Interviewer: A phenylalanine juts from a helix of our target, a bacterial family 2 glycosyl transferase, with acidic residues and a short loop beside it. The sequence, possibly a single domain, is: MPHISIGVPFHNVEEYLPQCLESIIDQTFTDFEVIMVDDGSTDGSFEICQKYVAKDSRFKLFYQENGGVAKARNNCLRHMTGDFITWIDSDD

The starting binder is this nanobody, numbered sequentially rather than by an antibody scheme: QVQLQESGGGLVQPGGSLRLSCAASGDFDSIHAVGWYRQAPGHQRELVAVKRRGRSPYYTESVKGRFTISRDNARKMVYLQMNSLKPEDTAVYYCNAFLPLDEGSTYRGNFYWGQGTQVTVSS

Here is the predicted structure of the unmutated complex.
């Protein structure tokens, strides 16, 4: 049962995803879930996320046709189960 | 929802070939990406190959040029052709399906996995 839900909406950020996702795994607080929503990426972002889902059950990956960040955030929210919500902006 | 069942594993000599099959039942037409993963004893499960709708296949570096993923929509099958097999390819191989978000999808509906099929490469 996660206390924290981390939302990661993303689109074409293959250069940043490995660093971002490794930093989440390295957190000292471990009672979290990560809800990743791919907003129709055309680069390697989807495959990078699949690697994390394969090795860590706290990571969940969802896909939508490119509909923009607001839609992706809403889809993250639909799948979150935690008591608290935070976001990681994969475009920064 | 889909259910996945792998077959085609077995014992093979180095340099040999195997073709893994994955039969899908349920909502095959909604599958966005099909994939194969593998897990050797004492190791984490690793991605081997992924085929997304409308994209060229992705392969992990250690299998490029030797493995080919394919999808047969008419037969609802996913295949992994494995050529030039090496002892390092020894693992349980898992078929995987990723269904896209539709409105109203539940938390649990995103990835589907088979039970796995053993591939052993030894002389």
């Amino acid at each position: 049962m996660p206390h924290i839900s981390i939302g990661v909406p993303f689109h074409n950020v293959e250069e940043y995803l490995p660093q971002c996702l490794e930093s989440i795994i390295d957190q000292t607080f471990t009672d979290f879930e990560v809800i990743m929503v791919d907003d129709g990426s055309t680069d390697g972002s989807f495959e990078i996320c699949q690697k994390y889902v394969a090795k860590d059950s706290r990571f969940k990956l969802f896909y939508q046709e490119n509909g923009g960040v607001a839609k992706a955030r809403n889809n993250c929210l639909r799948h979150m189960t935690g008591d608290f919500i935070t976001w990681i902006d994969s475009d920064d | 929802q889909v259910q996945l069942q792998e077959s085609g594993g077995g014992l093979v000599q180095p340099g040999g070939s195997l073709r893994l099959s994955c039969a899908a039942s349920g909502d095959f037409d909604s599958i966005h990406a099909v994939g194969w993963y593998r897990q050797a004893p004492g190791h984490q499960r690793e991605l081997v190959a992924v085929k997304r709708r409308g994209r060229s296949p992705y392969y992990t570096e250690s299998v490029k040029g030797r493995f080919t993923i394919s999808r047969d929509n008419a037969r609802k099958m996913v295949y992994l052709q494995m050529n030039s097999l090496k002892p390092e390819d020894t693992a349980v191989y898992y078929c995987n399906a990723f269904l896209p978000l539709d409105e109203g999808s539940t938390y649990r509906g995103n990835f589907y996995w088979g039970q796995g099929t053993q591939v052993t490469v030894s002389s």

How do they meet?

Designer: The binder's CDR1 and CDR2 gather around that phenylalanine, target F46, while CDR3 lies along the strand carrying target L61, F62 and Y63. All structures and binding effects here are computed predictions, with no laboratory measurement behind them. Each variant is compared with the reference, the best design so far.

Interviewer: Take R52Y. In CDR2, R52 forms salt bridges with target D38 and E47, hydrogen-bonds to the backbone of S41 and D43, and rests against F46.

Designer: It ranks far worse, and no reliable binding mode emerges. Tyrosine could plausibly lie against F46, but it lacks arginine's positive charge and spread of hydrogen-bond donors.

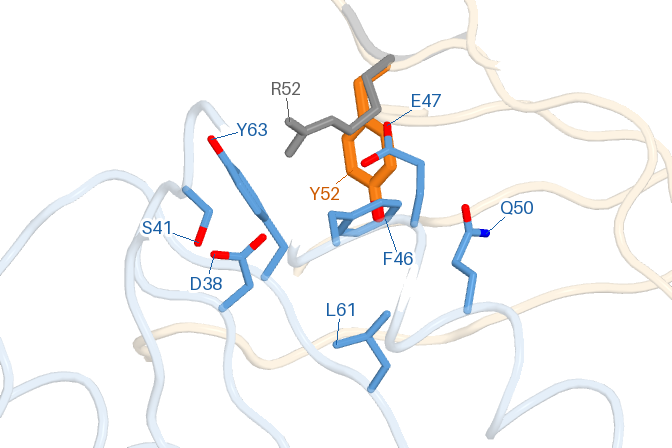
R52Y overlaid on the reference pose near target D38, F46 and E47, with the old side chain gray, the new one orange and target residues blue. The close-ups each come from a single predicted structure, whose polar contacts are dashed; the description keeps to bonds found in a majority of the models.

Interviewer: What about R52H together with P100L, where the CDR3 proline only grazes target Y63?

Designer: The pair is expected to reduce affinity sharply, and its placement is uncertain. Histidine is shorter than arginine and mostly neutral, so it probably cannot span the acidic patch, though P100L may share the blame.

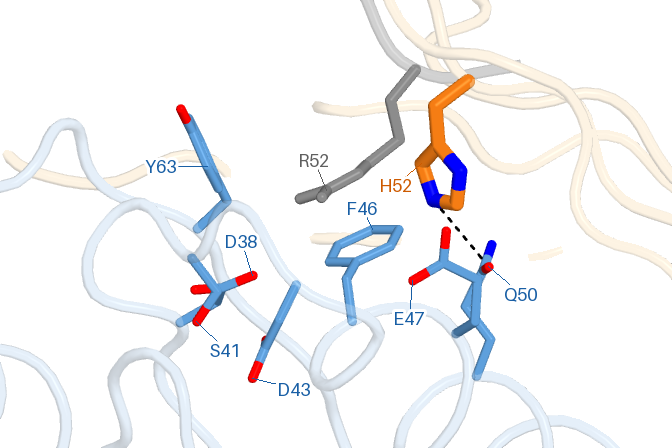
R52H beside target D38, S41, D43 and E47.

Interviewer: And V50E with N110E? Binder V50 lies against target E47 and Q50, while binder N110 touches F62 and hydrogen-bonds to the L61 backbone.

Designer: This variant underperforms badly in silico, with no dependable pose. One glutamate would face the like charge of E47, and the other gives up an amide that can donate to a backbone carbonyl. Either could be responsible.

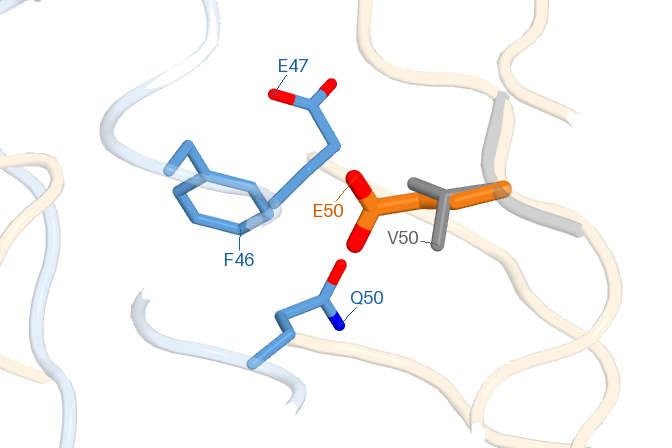
V50E overlaid on the reference pose near target F46, E47 and Q50.

Interviewer: Suppose R52G removes the arginine side chain from the acidic patch, alongside S105N at a CDR3 position with no lasting target contact.

Designer: That ranks far lower, and the model cannot settle on a complex. Losing the salt bridges and hydrogen bonds is the likelier cause, although the replacements are not separated.

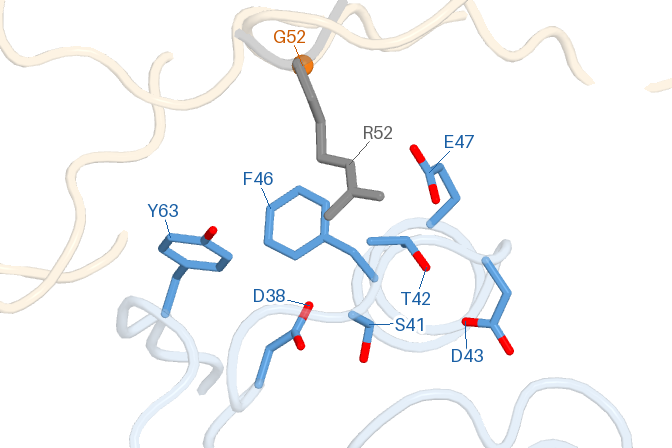
R52G near target D38, S41, D43 and E47.

Interviewer: How about H32R plus Y107F? H32, in CDR1, sits against target F46 and Y63, and Y107, in CDR3, leans on target H79.

Designer: By the score it is greatly inferior, and no trustworthy pose remains. A long, charged arginine may fit poorly where a compact ring meets two aromatics, but Y107 loses its hydroxyl at the same time.

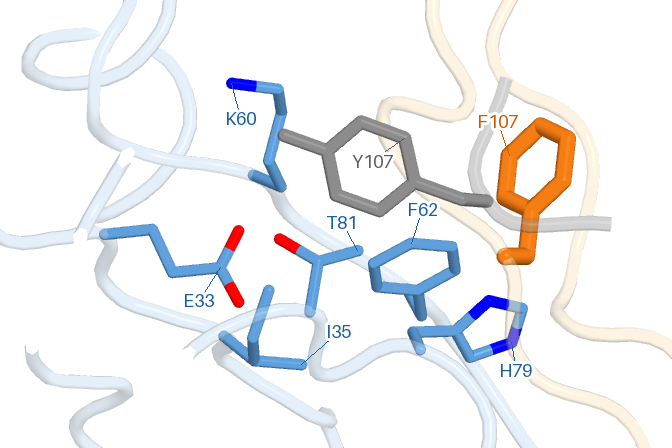
Y107F overlaid on the reference pose near target K60, F62 and H79.

Interviewer: Y58I replaces a CDR2 tyrosine that rests on target E47. What happens?

Designer: It ranks about level, so the reference stays. Isoleucine also touches E47, suggesting that this contact needs no ring. Elsewhere, binder R55 reaches target D43, and binder V50 loses touch with target Q50.

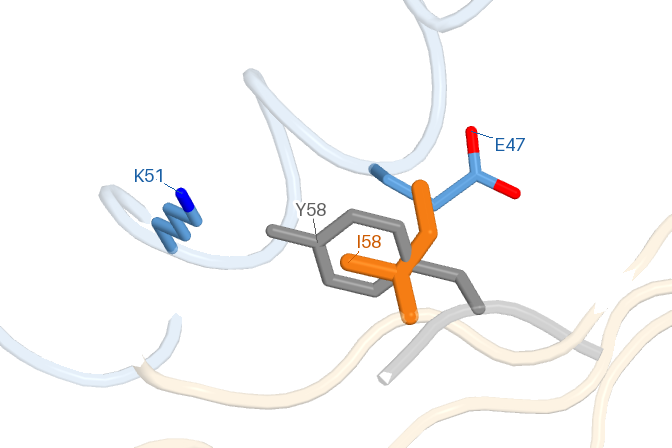
Y58I beside target E47 and K51.

Interviewer: And Y107G alone, removing the ring that meets target H79?

Designer: Predicted affinity is essentially unchanged. Glycine makes no lasting contact, so the tyrosine apparently contributes little. That casts more suspicion on H32R in the earlier pair, without proving it.

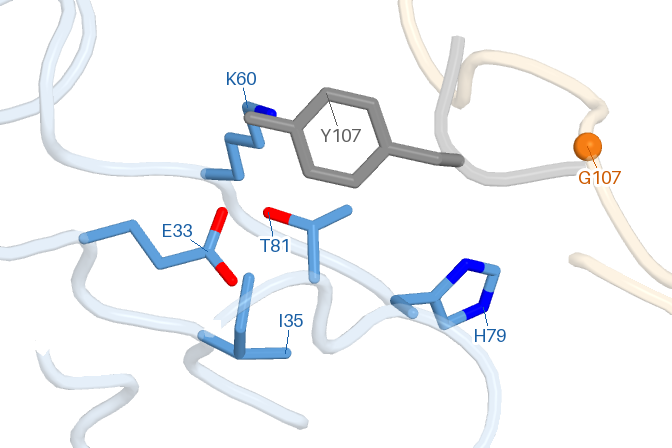
Y107G near target K60, H79 and T81.

Interviewer: P100F puts a large ring where proline just brushes target Y63.

Designer: It ranks neither higher nor lower to any real degree. The phenylalanine nestles against target F46 and Y63, and the pose shifts, bringing binder S105 and T106 to the helix bearing target N75 and R78. Meanwhile binder H32 leaves Y63, Y37 loses its hydrogen bond to target Q50, and R52 loses its bond to D43. Gains and losses seem to cancel.

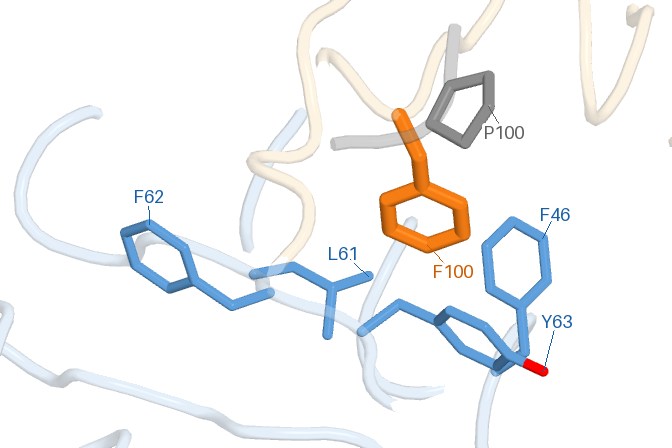
P100F near target F46 and Y63, with the earlier binder overlaid on the new pose.

Interviewer: What of L101N? This CDR3 leucine contacts target F62, Y63, N75 and H79, and its backbone hydrogen-bonds to the backbone of Y63.

Designer: The variant ranks worse, without a credible pose. Asparagine could in principle keep the backbone bond, so the likely problem is a polar amide replacing a hydrophobic side chain among those rings.

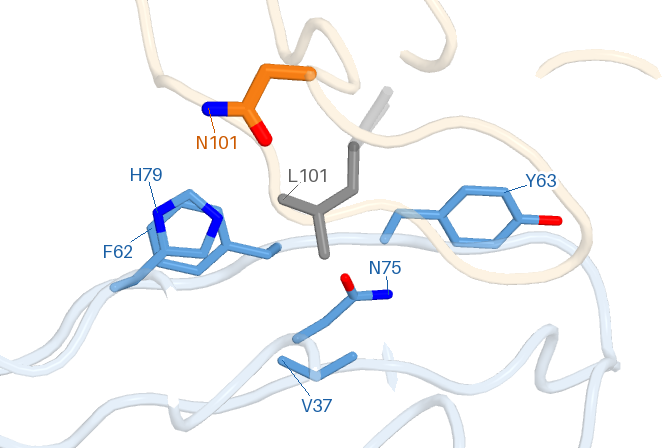
L101N overlaid on the reference pose near target F62, Y63, N75 and H79.

Interviewer: Consider R52F, a purely hydrophobic ring in place of the arginine that meets target D38, E47 and F46.

Designer: It is expected to reduce affinity, though less drastically than tyrosine, and its docking is again uncertain. Neither ring supplies the charge, and the contacts don't explain the gap between them.

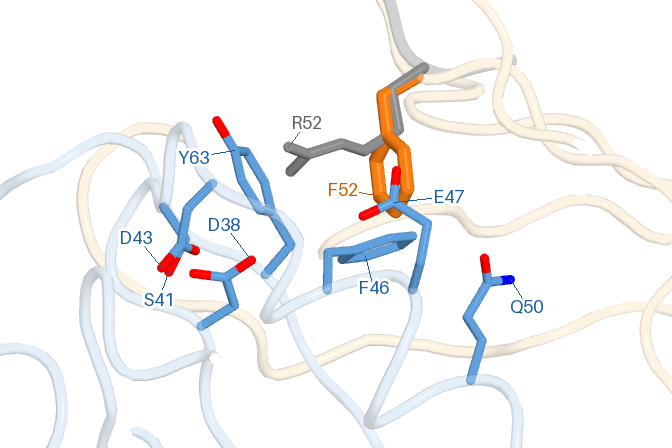
R52F overlaid on the reference pose near target D38, F46 and E47.

Interviewer: What if F98Y comes with L101G? In CDR3, F98 sits among target F46, L61, F62 and Y63, and L101 lies between that strand and H79.

Designer: Together they underperform in silico, leaving no convincing complex. Glycine removes the leucine's packing and loosens the loop, while tyrosine brings a hydroxyl into a largely nonpolar spot. Their shares are unknown.

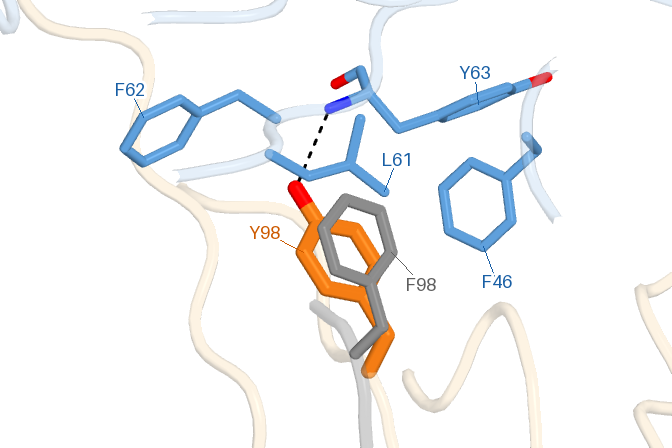
F98Y among target F46, L61, F62 and Y63.

Interviewer: And F98M alone, within that same cluster around target F46 and L61?

Designer: It ranks better and becomes the reference. Methionine keeps the same target neighbours, and its flexible, nonpolar chain may fit them more comfortably than a rigid ring. In the framework, binder Q44 gains a hydrogen bond to the backbone of target K55, and binder L47 meets target Q50. Binder R55 trades its packing on T42 for a bond to the D43 backbone.

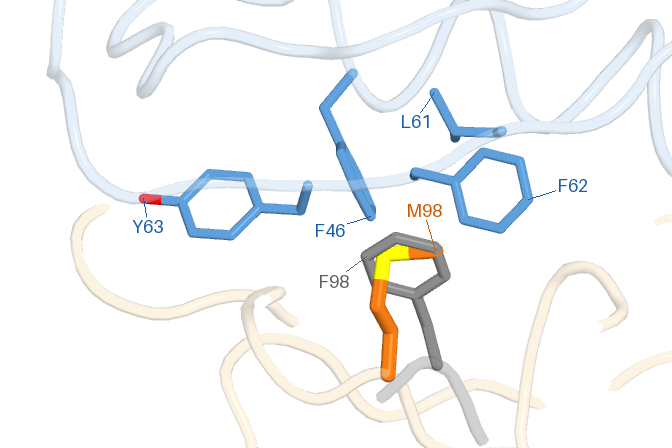
F98M among target F46, L61, F62 and Y63.

Interviewer: With M98 in place, how does R52L fare? Here the arginine pairs with target E47, touches F46 and bonds to the S41 and D43 backbone.

Designer: It ranks far lower, and no firm pose is found. Leucine offers nothing to the carboxylate or the loop backbone. Every replacement tried here gives up arginine's combination of reach, charge and donors, which probably explains the pattern.

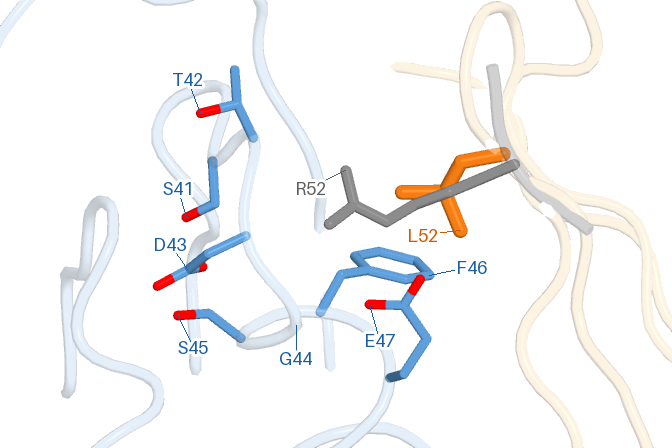
R52L near target S41, D43, F46 and E47.

Interviewer: Take H32Y with R55L. H32 touches target F46 and Y63, while binder R55 bonds to the D43 backbone and forms a salt bridge with E47.

Designer: The pair is expected to enhance affinity, and both replacements join the reference. Y32 keeps the aromatic neighbours, whereas L55 only skims target S41 and T42. Binder R53 gains a salt bridge with target E65, while the recent contacts of binder Q44 and L47 lapse. The larger ring or the new salt bridge may help, but neither replacement can take sole credit.

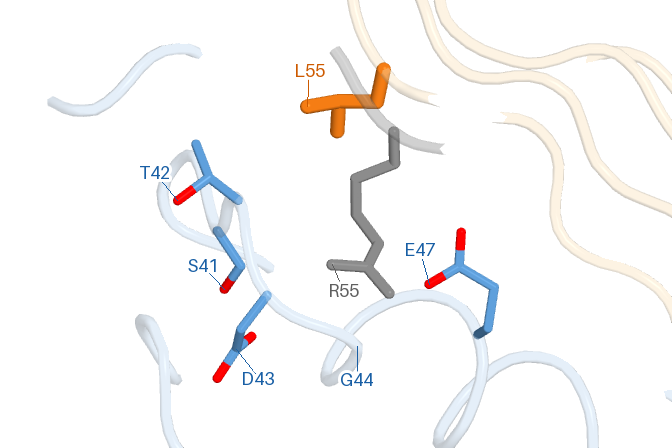
R55L beside target S41, T42, D43 and E47.

Interviewer: F111G strips out a CDR3 ring that, in this reference, touches target V53.

Designer: It outperforms the reference in silico and takes its place. Glycine has no stable contact itself, but binder R45 now meets target A54, binder L47 regains target Q50, and N110 reaches V53, although M98 loses Y63. Removing the bulk may let the framework and CDR3 settle closer to the helix.

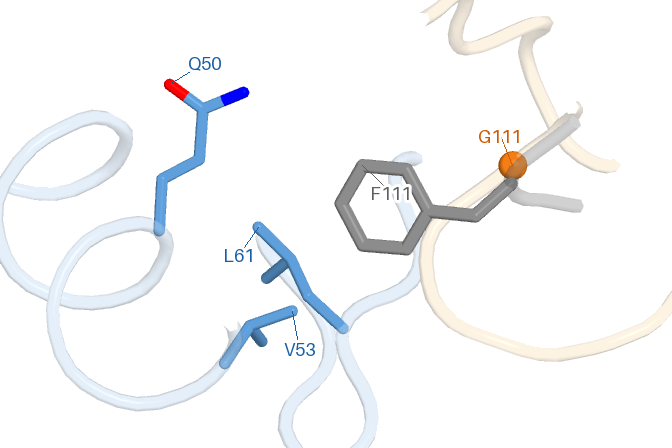
F111G near target Q50, V53 and L61.

Interviewer: What about Y32H, restoring histidine where tyrosine lies against target F46 and Y63?

Designer: The two are comparable by the score, and Y32 stays. Histidine keeps Y63 but loses F46, and binder N110 drops a hydrogen bond to the backbone of target F59. Either ring seems adequate, hinting that R55L mattered in the earlier pair, though the background now differs.

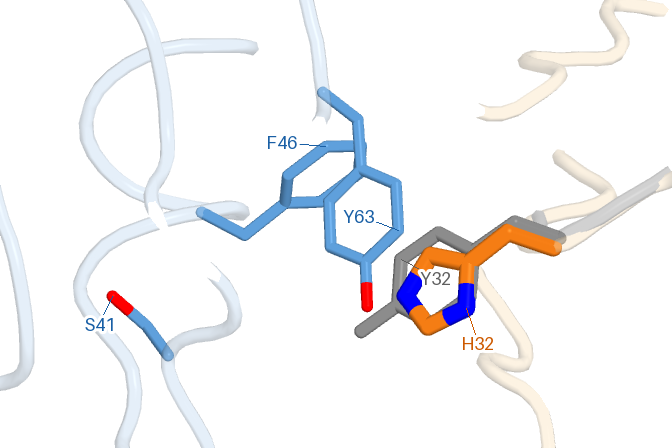
Y32H beside target F46 and Y63.

Interviewer: And Y32N with L101G? Y32 covers target F46 and Y63, while L101 contacts F62, N75 and H79 and pairs with the Y63 backbone.

Designer: That ranks far worse, with no reliable placement. Both replacements remove packing against target rings. The result agrees with the other losses of L101, but Y32N may contribute too.

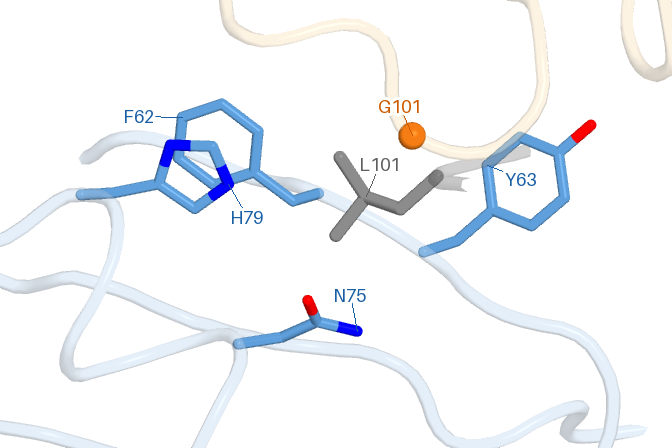
L101G near target F62, Y63, N75 and H79.

Interviewer: Which design comes out best overall?

Designer: The one carrying H32Y, R55L, F98M and F111G. It ranks far higher than the start, and its interface is predicted with confidence. Its sequence is: QVQLQESGGGLVQPGGSLRLSCAASGDFDSIYAVGWYRQAPGHQRELVAVKRRGLSPYYTESVKGRFTISRDNARKMVYLQMNSLKPEDTAVYYCNAMLPLDEGSTYRGNGYWGQGTQVTVSS

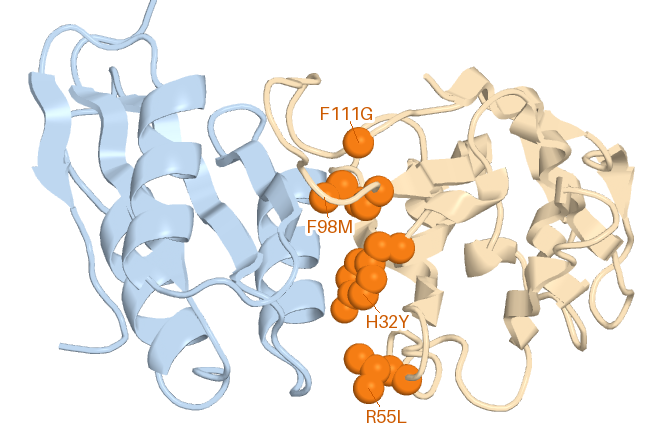
The final complex, with the target pale blue, the binder pale orange and the side chains that differ from the start as orange spheres.

Interviewer: So what does this target want from a binder?

Designer: Above all, the predictions favor arginine at binder position 52, pairing with target E47 and bonding to the S41 and D43 backbone. They favor nonpolar packing around target F46 and the neighbouring strand: methionine at binder 98, a tyrosine or histidine ring at 32, and leucine at 101, whose backbone also pairs with Y63. Binder N110 adds hydrogen bonds along that strand, and framework Y37 and R45 hold the helix. Glycine is preferred over phenylalanine at 111, leucine suits 55, and positions 58, 100 and 107 tolerate the single replacements tried.

The predictions argue against replacing R52 or making L101 polar or tiny. Glutamates at 50 and 110, and arginine or asparagine at 32, also look risky, though that evidence comes only from paired replacements.